Student: Our target is a leucine-rich repeat protein from Arcobacteraceae, annotated as disease resistance R13L4/SHOC-2-like. This sequence may be one domain of it: MEKEGEYQHKSIKHLMLTSFFNILEDEIKYVAEESNSTFIYKRWTERDYKSLNTRQLDFLKVLDLSFLNLNKIPQEIGCLENLEELNLAGNSLKELPEEIYNLKNLKVLILGDVISGGNNLTSLSRNIEKLTNLEVLKIVWNEDLKELPKEILKLPKLDLVLLSQRSILNNDVGQKLLMKCYIDIEDLYND

The starting design is a 65-residue minibinder: MALFGSKEPEDPEDIAIVEQTYADRERLIEVLANPESTEEDKKAHKKIRKRSMRKYKAVRKRLDA

Modelled complex:
Amino acid sequence: MEKEGEYQHKSIKHLMLTSFFNILEDEIKYVAEESNSTFIYKRWTERDYKSLNTRQLDFLKVLDLSFLNLNKIPQEIGCLENLEELNLAGNSLKELPEEIYNLKNLKVLILGDVISGGNNLTSLSRNIEKLTNLEVLKIVWNEDLKELPKEILKLPKLDLVLLSQRSILNNDVGQKLLMKCYIDIEDLYND
Amino acid sequence: MALFGSKEPEDPEDIAIVEQTYADRERLIEVLANPESTEEDKKAHKKIRKRSMRKYKAVRKRLDA
């Protein structure tokens, strides 16, 4: 049971997240889908709209914010404690809020893939080690990301890392990672 | 003005590139979700998607600079 102060802070964080989602609707025209603890924001061209409310945030397991032309993610994203999949692919993010690493139930983190594209990340935080349930990491088309933190080697369930360039693995961490999990290359130019 | 959003294109040529990349993305999603899609179908649509994404990325570089 959470203390009184913690309940008040959680409600505020939920309101700030709802405000963030409302800003997206006002500025970028998104359609939100709700299905069995799954919420997906899509671009406006698909007109099956449903509002996301603060009471549903606690049960959210999948959040897809891919290809939404974002340059920031609010730190309050970290309050989505039951989140198992977060898709941020195909935005213009230069950094992630550190609160993402509080998502201890996260199994799939998508920061870039073939479907939606990459971001502009230059590093991943050493706090990635806190994602102890992470199984899949996709980081395609983050061209300025030159290395991975050594803490990625501490992830006990990491099974698949999807990359666009083999060169990110030309260091001690990368070579050890090849021994730890499956590495797929989605070579966007190779046919 | 979006507090969290990147700049949208105003040049008609850039708008067309963005619209094409949206269409190619949606098509790839449909192909990947369709159980009747072959591996060859998936590869073909990934190739199309990669081409539009390259053009889109060039647009983003100019707008986000």
């Amino acid at each position: 049971m959470e203390k009184e102060g913690e309940y008040q802070h959680k409600s505020i964080k939920h309101l700030m997240l709802t405000s963030f989602f409302n800003i997206l609707e006002d500025e970028i025209k998104y359609v939100a889908e709700e299905s069995n603890s799954t919420f997906i924001y899509k671009r406006w061209t698909e007109r099956d709209y449903k509002s996301l409310n603060t009471r549903q945030l606690d049960f959210l397991k999948v959040l897809d914010l891919s290809f939404l032309n974002l340059n920031k993610i609010p730190q309050e994203i970290g309050c989505l404690e039951n989140l198992e999949e977060l898709n941020l692919a195909g935005n213009s993010l230069k950094e992630l809020p550190e609160e993402i690493y509080n998502l201890k139930n996260l199994k799939v983190l998508i920061l870039g893939d073939v479907i939606s594209g990459g971001n502009n990340l230059t590093s991943l935080s050493r706090n990635i080690e806190k994602l102890t349930n992470l199984e899949v990491l996709k980081i395609v088309w983050n061209e300025d990301l030159k290395e991975l933190p050594k803490e990625i080697l501490k992830l006990p369930k990491l099974d698949l890392v999807l990359l666009s360039q083999r060169s990110i693995l030309n260091n001690d961490v990368g070579q050890k990672l090849l021994m730890k999990c499956y590495i797929d290359i989605e070579d966007l130019y190779n046919d | 003005m979006a507090l969290f959003g990147s700049k949208e294109p105003e040049d008609p040529e850039d708008i067309a590139i963005v619209e094409q990349t949206y269409a190619d993305r949606e098509r790839l999603i449909e192909v990947l979700a369709n159980p009747e899609s072959t591996e060859e179908d998936k590869k073909a649509h990934k190739k199309i998607r990669k081409r539009s994404m390259r053009k889109y990325k060039a647009v983003r570089k100019r707008l986000d600079a």

Where does it sit?

Tutor: Its two helices lie across a series of target loops, including those bearing Phe67, Ile115, Trp141 and Leu188, while its N-terminal loop reaches toward the target's helices and Asn71. Every structure and outcome here is computed, with nothing measured at the bench.

Student: What does Arg60→Tyr do in the binder's second helix?

Tutor: It gives a poorer predicted binder than the start, which remains the incumbent, our best design so far. Arg60 hydrogen-bonds to target Asn69, whereas tyrosine only grazes that residue and target Arg43. The rigid ring probably cannot place its polar tip where flexible arginine can.

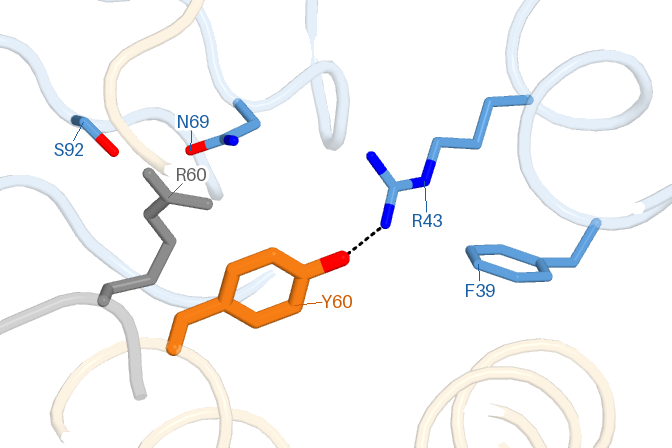
Arg60→Tyr, with the old side chain in gray, the new one in orange, and target residues including Arg43 and Asn69 in blue. Dashes in these pictures mark polar contacts in a single prediction; the text counts only contacts that most of the models share.

Student: And Arg25→Ala, in the first helix?

Tutor: That variant is expected to be a weaker binder. Arg25 rests against target Phe67 and Ile115 while hydrogen-bonding to target Ser66 and Ser116. Alanine keeps only the Phe67 contact, which suggests that arginine's length and polar end are both useful.

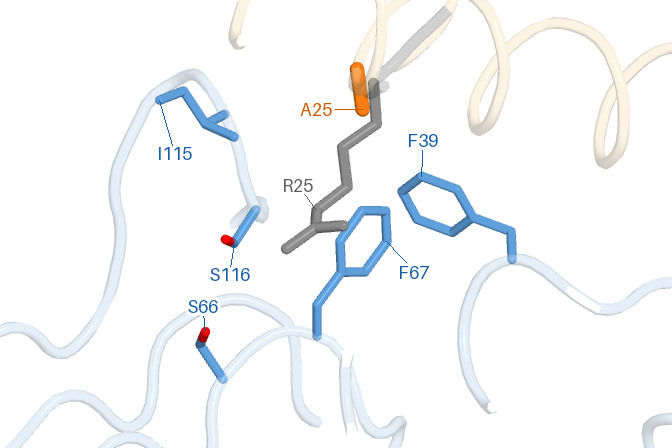
Arg25→Ala beside target Ser66, Phe67, Ile115 and Ser116.

Student: How about Arg25→His?

Tutor: It is also a poorer predicted binder than the incumbent. Histidine preserves the packing against target Phe67 and Ile115 but bonds to neither serine, so covering that hydrophobic patch seems insufficient.

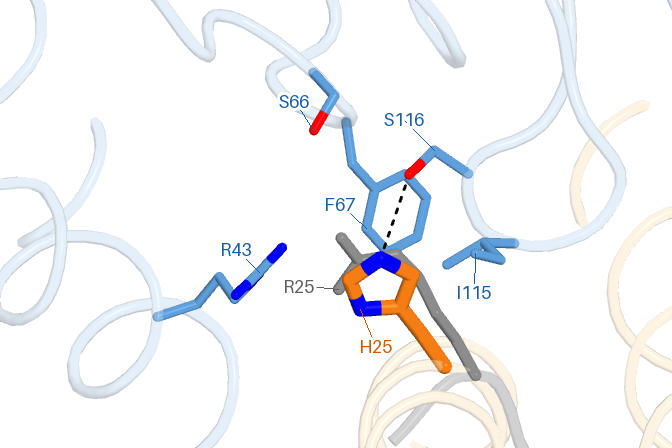
Arg25→His with target Ser66, Phe67, Ile115 and Ser116.

Student: What if Arg25→Gln comes with Arg54→His in the second helix?

Tutor: The pair is expected to make a weaker binder. Gln25 keeps the packing and hydrogen-bonds to target Arg43, Ser116 and the Ile115 backbone, though not Ser66. His54 retains arginine's contact with target Tyr189 and adds Trp141 and Leu188. The binder's N-terminal loop loses some backbone hydrogen bonds, which may offset those gains, but this variant cannot separate the two swaps.

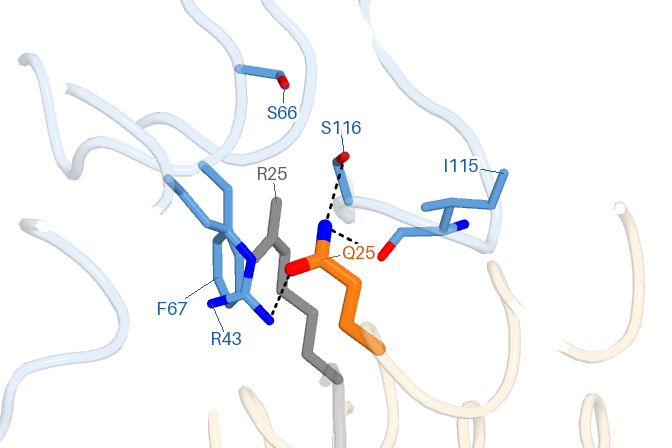
Arg25→Gln among target Arg43, Ser66, Phe67, Ile115 and Ser116.

Student: And Leu28→Ile together with Arg54→His?

Tutor: Predicted binding is about the same, so the incumbent stays. In the first helix, Leu28 leans on target Ile115, which isoleucine hardly reaches. His54 meets target Trp141 and Tyr189 and hydrogen-bonds to the Leu188 backbone. The effects could be small, or they could cancel.

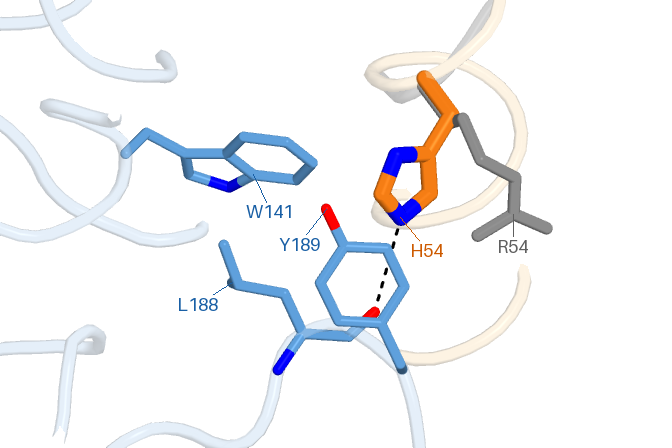
Arg54→His near target Trp141, Leu188 and Tyr189.

Student: What does Arg54→His do alone?

Tutor: It is expected to bind about as well as the incumbent and is not kept. Histidine makes the same contacts as in the previous variant, while a little packing disappears elsewhere. Taken together, the two variants suggest that Leu28→Ile matters little too.

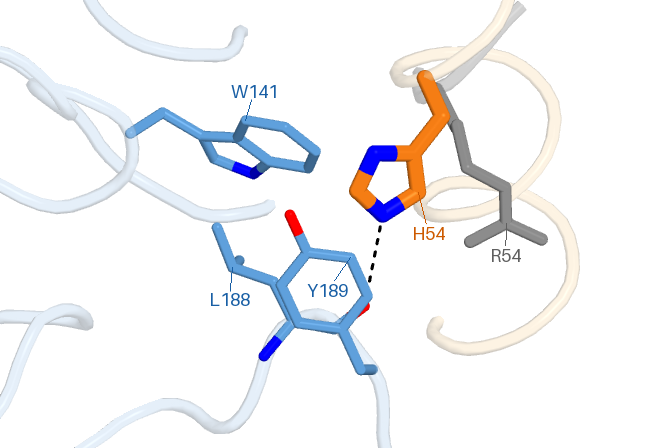
Arg54→His with target Trp141, Leu188 and Tyr189.

Student: What about Glu8→Tyr in the N-terminal loop, plus Lys57→Arg in the second helix?

Tutor: This is a better predicted binder, and both swaps enter the incumbent. Glu8 has a salt bridge to target Arg43 and a hydrogen bond to Asn69; tyrosine instead lies against Val31 and Ser35 on a target helix. Arg57 gives up lysine's salt bridge to target Glu143 and only brushes the nearby loops. The binder's N-terminus also rearranges, bringing its Leu3 onto target Phe20 and Leu70. New packing may outweigh the lost salt bridges, though neither swap can be credited alone.

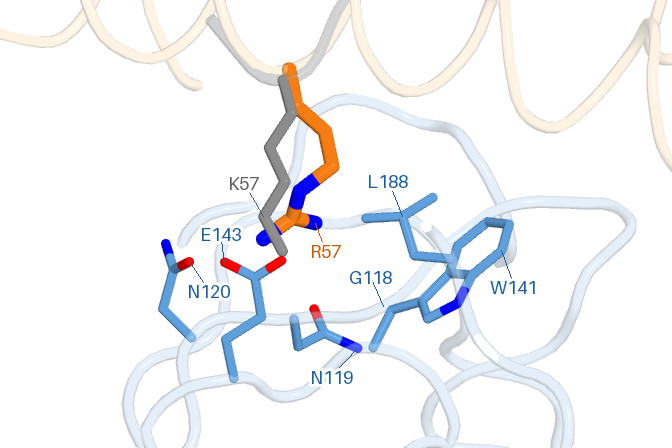
Lys57→Arg beside target Asn119, Trp141 and Glu143.

Student: How does Tyr56→Ile fare on that background?

Tutor: It is expected to be a much weaker binder. Tyr56, on the second helix, sits against target Phe67, while isoleucine finds no lasting partner. The shorter, branched side chain probably cannot replace the contact between aromatic rings.

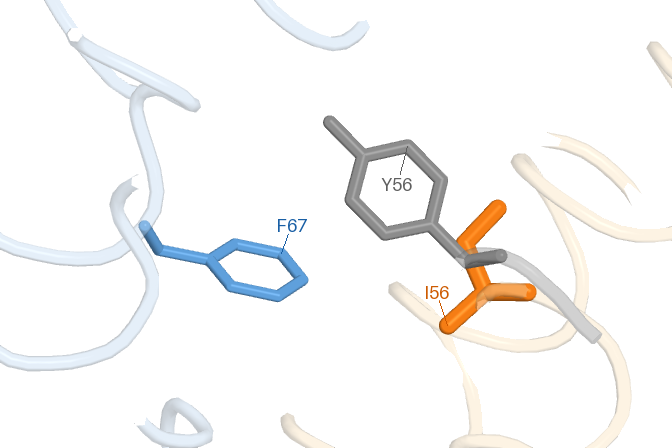
Tyr56→Ile next to target Phe67.

Student: And Met53→Tyr, a helical turn away?

Tutor: The variant is expected to be a stronger binder and becomes the incumbent. Methionine touches target Ser116, Gly117 and Trp141. Tyrosine keeps the latter two, reaches Leu188 and hydrogen-bonds to the Gly118 backbone. A ring with a hydroxyl plausibly suits this mix of hydrophobic side chains and exposed backbone. Binder Arg49 and Arg57 also gain hydrogen bonds to the target's backbone.

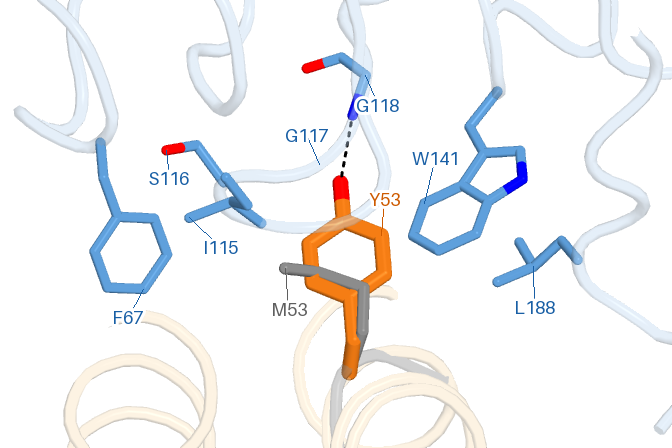
Met53→Tyr among target Gly117, Gly118, Trp141 and Leu188.

Student: What happens with Ala23→Arg and Glu30→Ala, both in the first helix?

Tutor: The result is neither a better nor a poorer predicted binder, so neither swap is kept. Ala23 touches target Phe39, but arginine holds no consistent contact. Position 30 does not engage the target with either side chain.

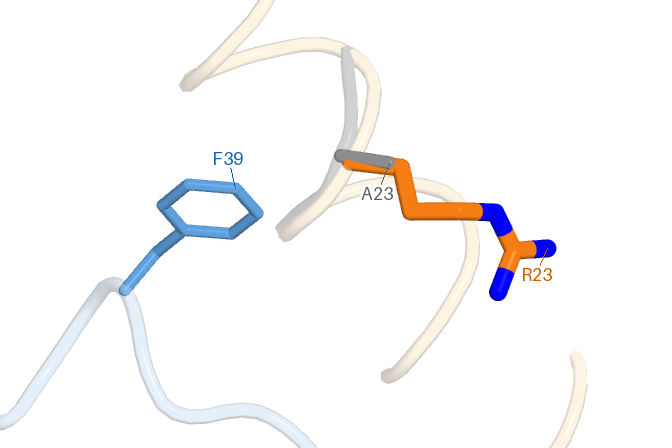
Ala23→Arg near target Phe39.

Student: And Tyr22→Met with Glu26→Asp, on the same helix?

Tutor: Together they give a poorer predicted binder. Methionine keeps tyrosine's contacts with target Ile40 and Phe67 and adds Phe39. Aspartate preserves the salt bridge to target Arg43 but loses glutamate's packing against Phe39 and Arg43. The missing ring or the shorter acid could be responsible, and the binder's N-terminal contacts shift as well.

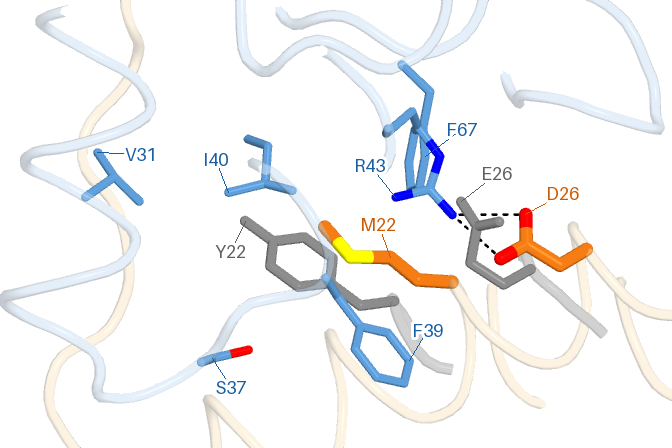
Tyr22→Met and Glu26→Asp with target Phe39, Ile40, Arg43 and Phe67.

Student: What about Glu19→Ala with Arg25→Leu?

Tutor: A much weaker binder is expected. Alanine removes a hydrogen bond from the first helix to target Ser37. Leucine covers target Phe39, Phe67 and Ile115 and avoids arginine's positive charge near target Arg43 and Arg47, yet cannot bond to Ser66 or Ser116. That fits the other swaps at position 25, none of which keeps both serine bonds, although Glu19→Ala may share the cost.

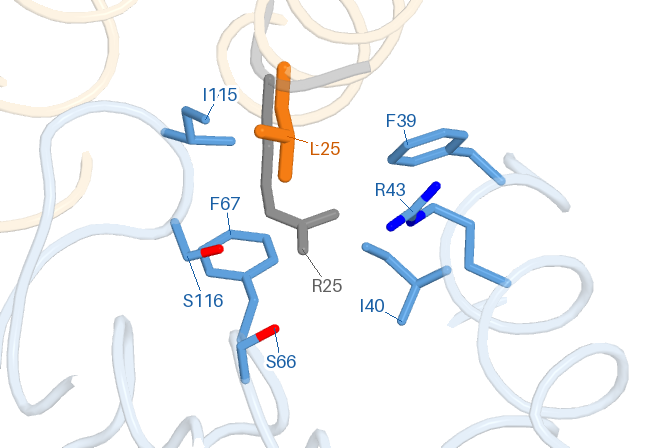
Arg25→Leu beside target Phe39, Ser66, Phe67, Ile115 and Ser116.

Student: How do Ile48→His and Asp64→Ser fare in the second helix?

Tutor: They make a better predicted binder, and both are carried forward. Position 48 has no persistent target contact before or after, and serine loses aspartate's faint touch on target Ser92. The contacts do not explain this gain.

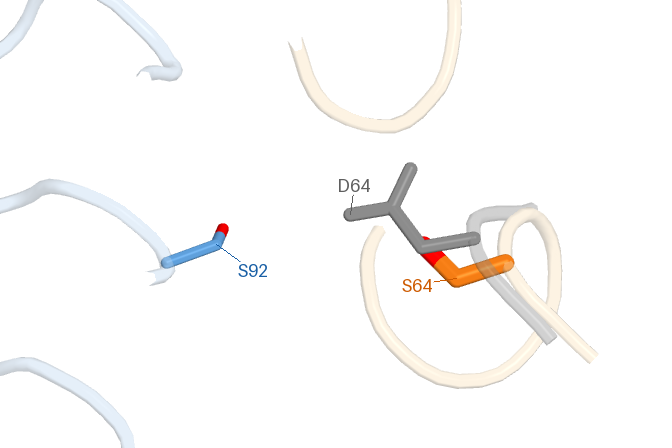
Asp64→Ser near target Ser92.

Student: And Arg60→Asp?

Tutor: It is a far poorer predicted binder. In this incumbent Arg60 only skims target Asn69, and aspartate is similarly loose by target Ser92 and Asn120. However, the whole binder shifts, and its N-terminus loses contacts with target Phe20, Asn71 and Lys72. Since tyrosine also fares badly here, arginine's charge or reach may help position the binder.

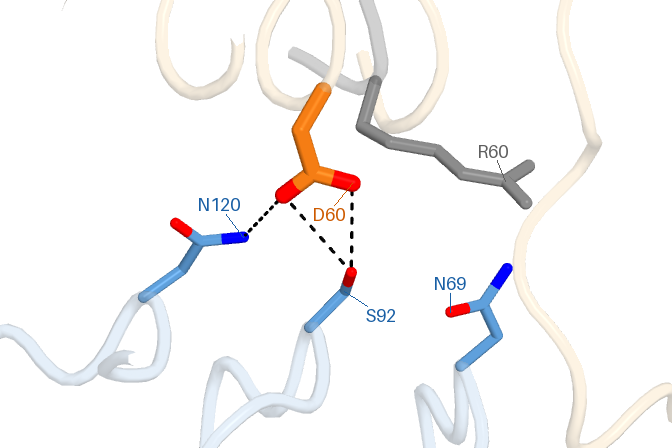
Arg60→Asp with target Asn69, Ser92 and Asn120.

Student: What do Lys50→Glu and Arg54→Val do together?

Tutor: That variant is expected to be a weaker binder. In the incumbent, these second-helix residues form salt bridges, Lys50 with target Glu186 and Arg54 with target Asp191, and both hydrogen-bond to nearby target backbone. The replacements keep only some packing. The target's acidic tail probably prefers a positive partner, though the earlier tolerance of histidine suggests that position 54 has some latitude.

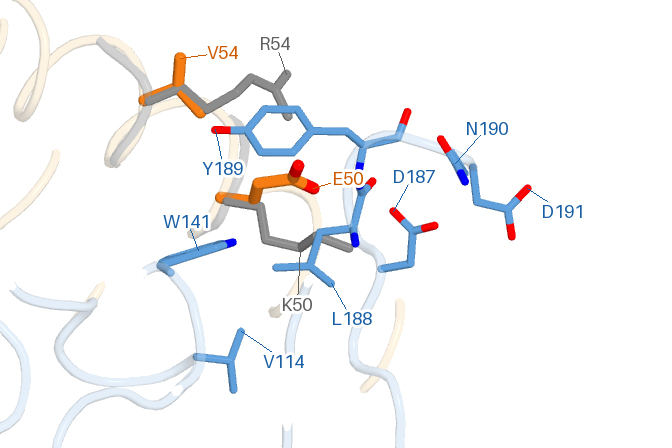
Lys50→Glu and Arg54→Val beside target Trp141, Leu188, Tyr189 and Asp191.

Student: How about neighboring Arg49→His?

Tutor: Predicted binding is essentially unchanged, and the incumbent stands. Arg49 hydrogen-bonds to the backbone of target Val114, Ile115 and Ser116. Histidine keeps the bond to Ile115 and also nestles against that residue, which may compensate.

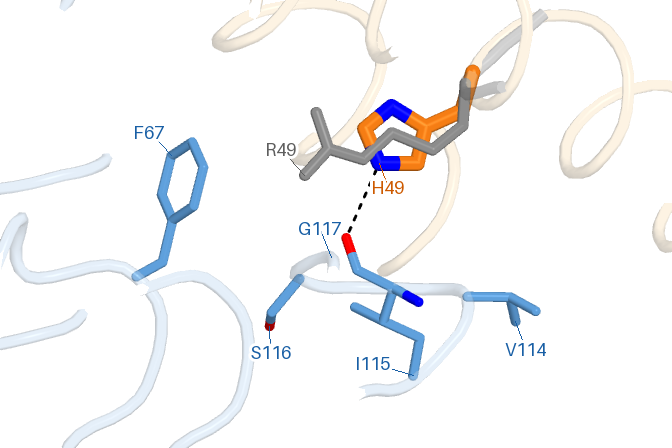
Arg49→His along target Val114, Ile115 and Ser116.

Student: And Arg49→Leu?

Tutor: It is a comparable predicted binder and is not adopted. Leucine makes none of those hydrogen bonds and simply rests on target Ile115. Either the bonds add little or hydrophobic contact can stand in for them.

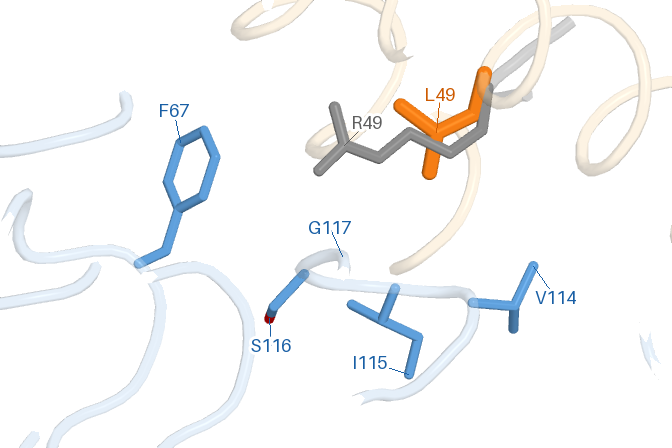
Arg49→Leu with target Val114, Ile115 and Ser116.

Student: Which design is best overall?

Tutor: The one carrying Glu8→Tyr, Ile48→His, Met53→Tyr, Lys57→Arg and Asp64→Ser, which is expected to be a much stronger binder than the start. Its interface is modelled with confidence, and its sequence is: MALFGSKYPEDPEDIAIVEQTYADRERLIEVLANPESTEEDKKAHKKHRKRSYRKYRAVRKRLSA

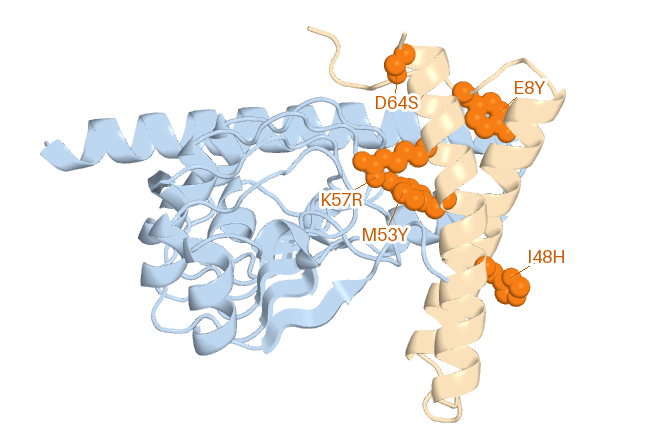
The final complex, with the target pale blue, the binder pale orange, and side chains that differ from the start as orange spheres.

Student: So what does this target want from a binder?

Tutor: The predictions favor aromatic side chains on the binder's second helix: Tyr56 against target Phe67, and Tyr53 against target Trp141 with a hydrogen bond to the Gly118 backbone. On the first helix they favor Arg25, which combines packing with hydrogen bonding. Binder Arg60 is also preferred, despite its sparse contacts.

Paired swaps give less specific support for binder Tyr22 with Glu26, Lys50 with Arg54 facing the acidic tail, Tyr8 with Arg57, and His48 with Ser64. Position 49 accepts histidine or leucine, so a hydrogen bond in a model need not be essential. The changes to avoid are trading away the ring at 56, putting shorter or purely hydrophobic side chains at 25, placing tyrosine or aspartate at 60, and stripping the positive charges from 50 and 54 together.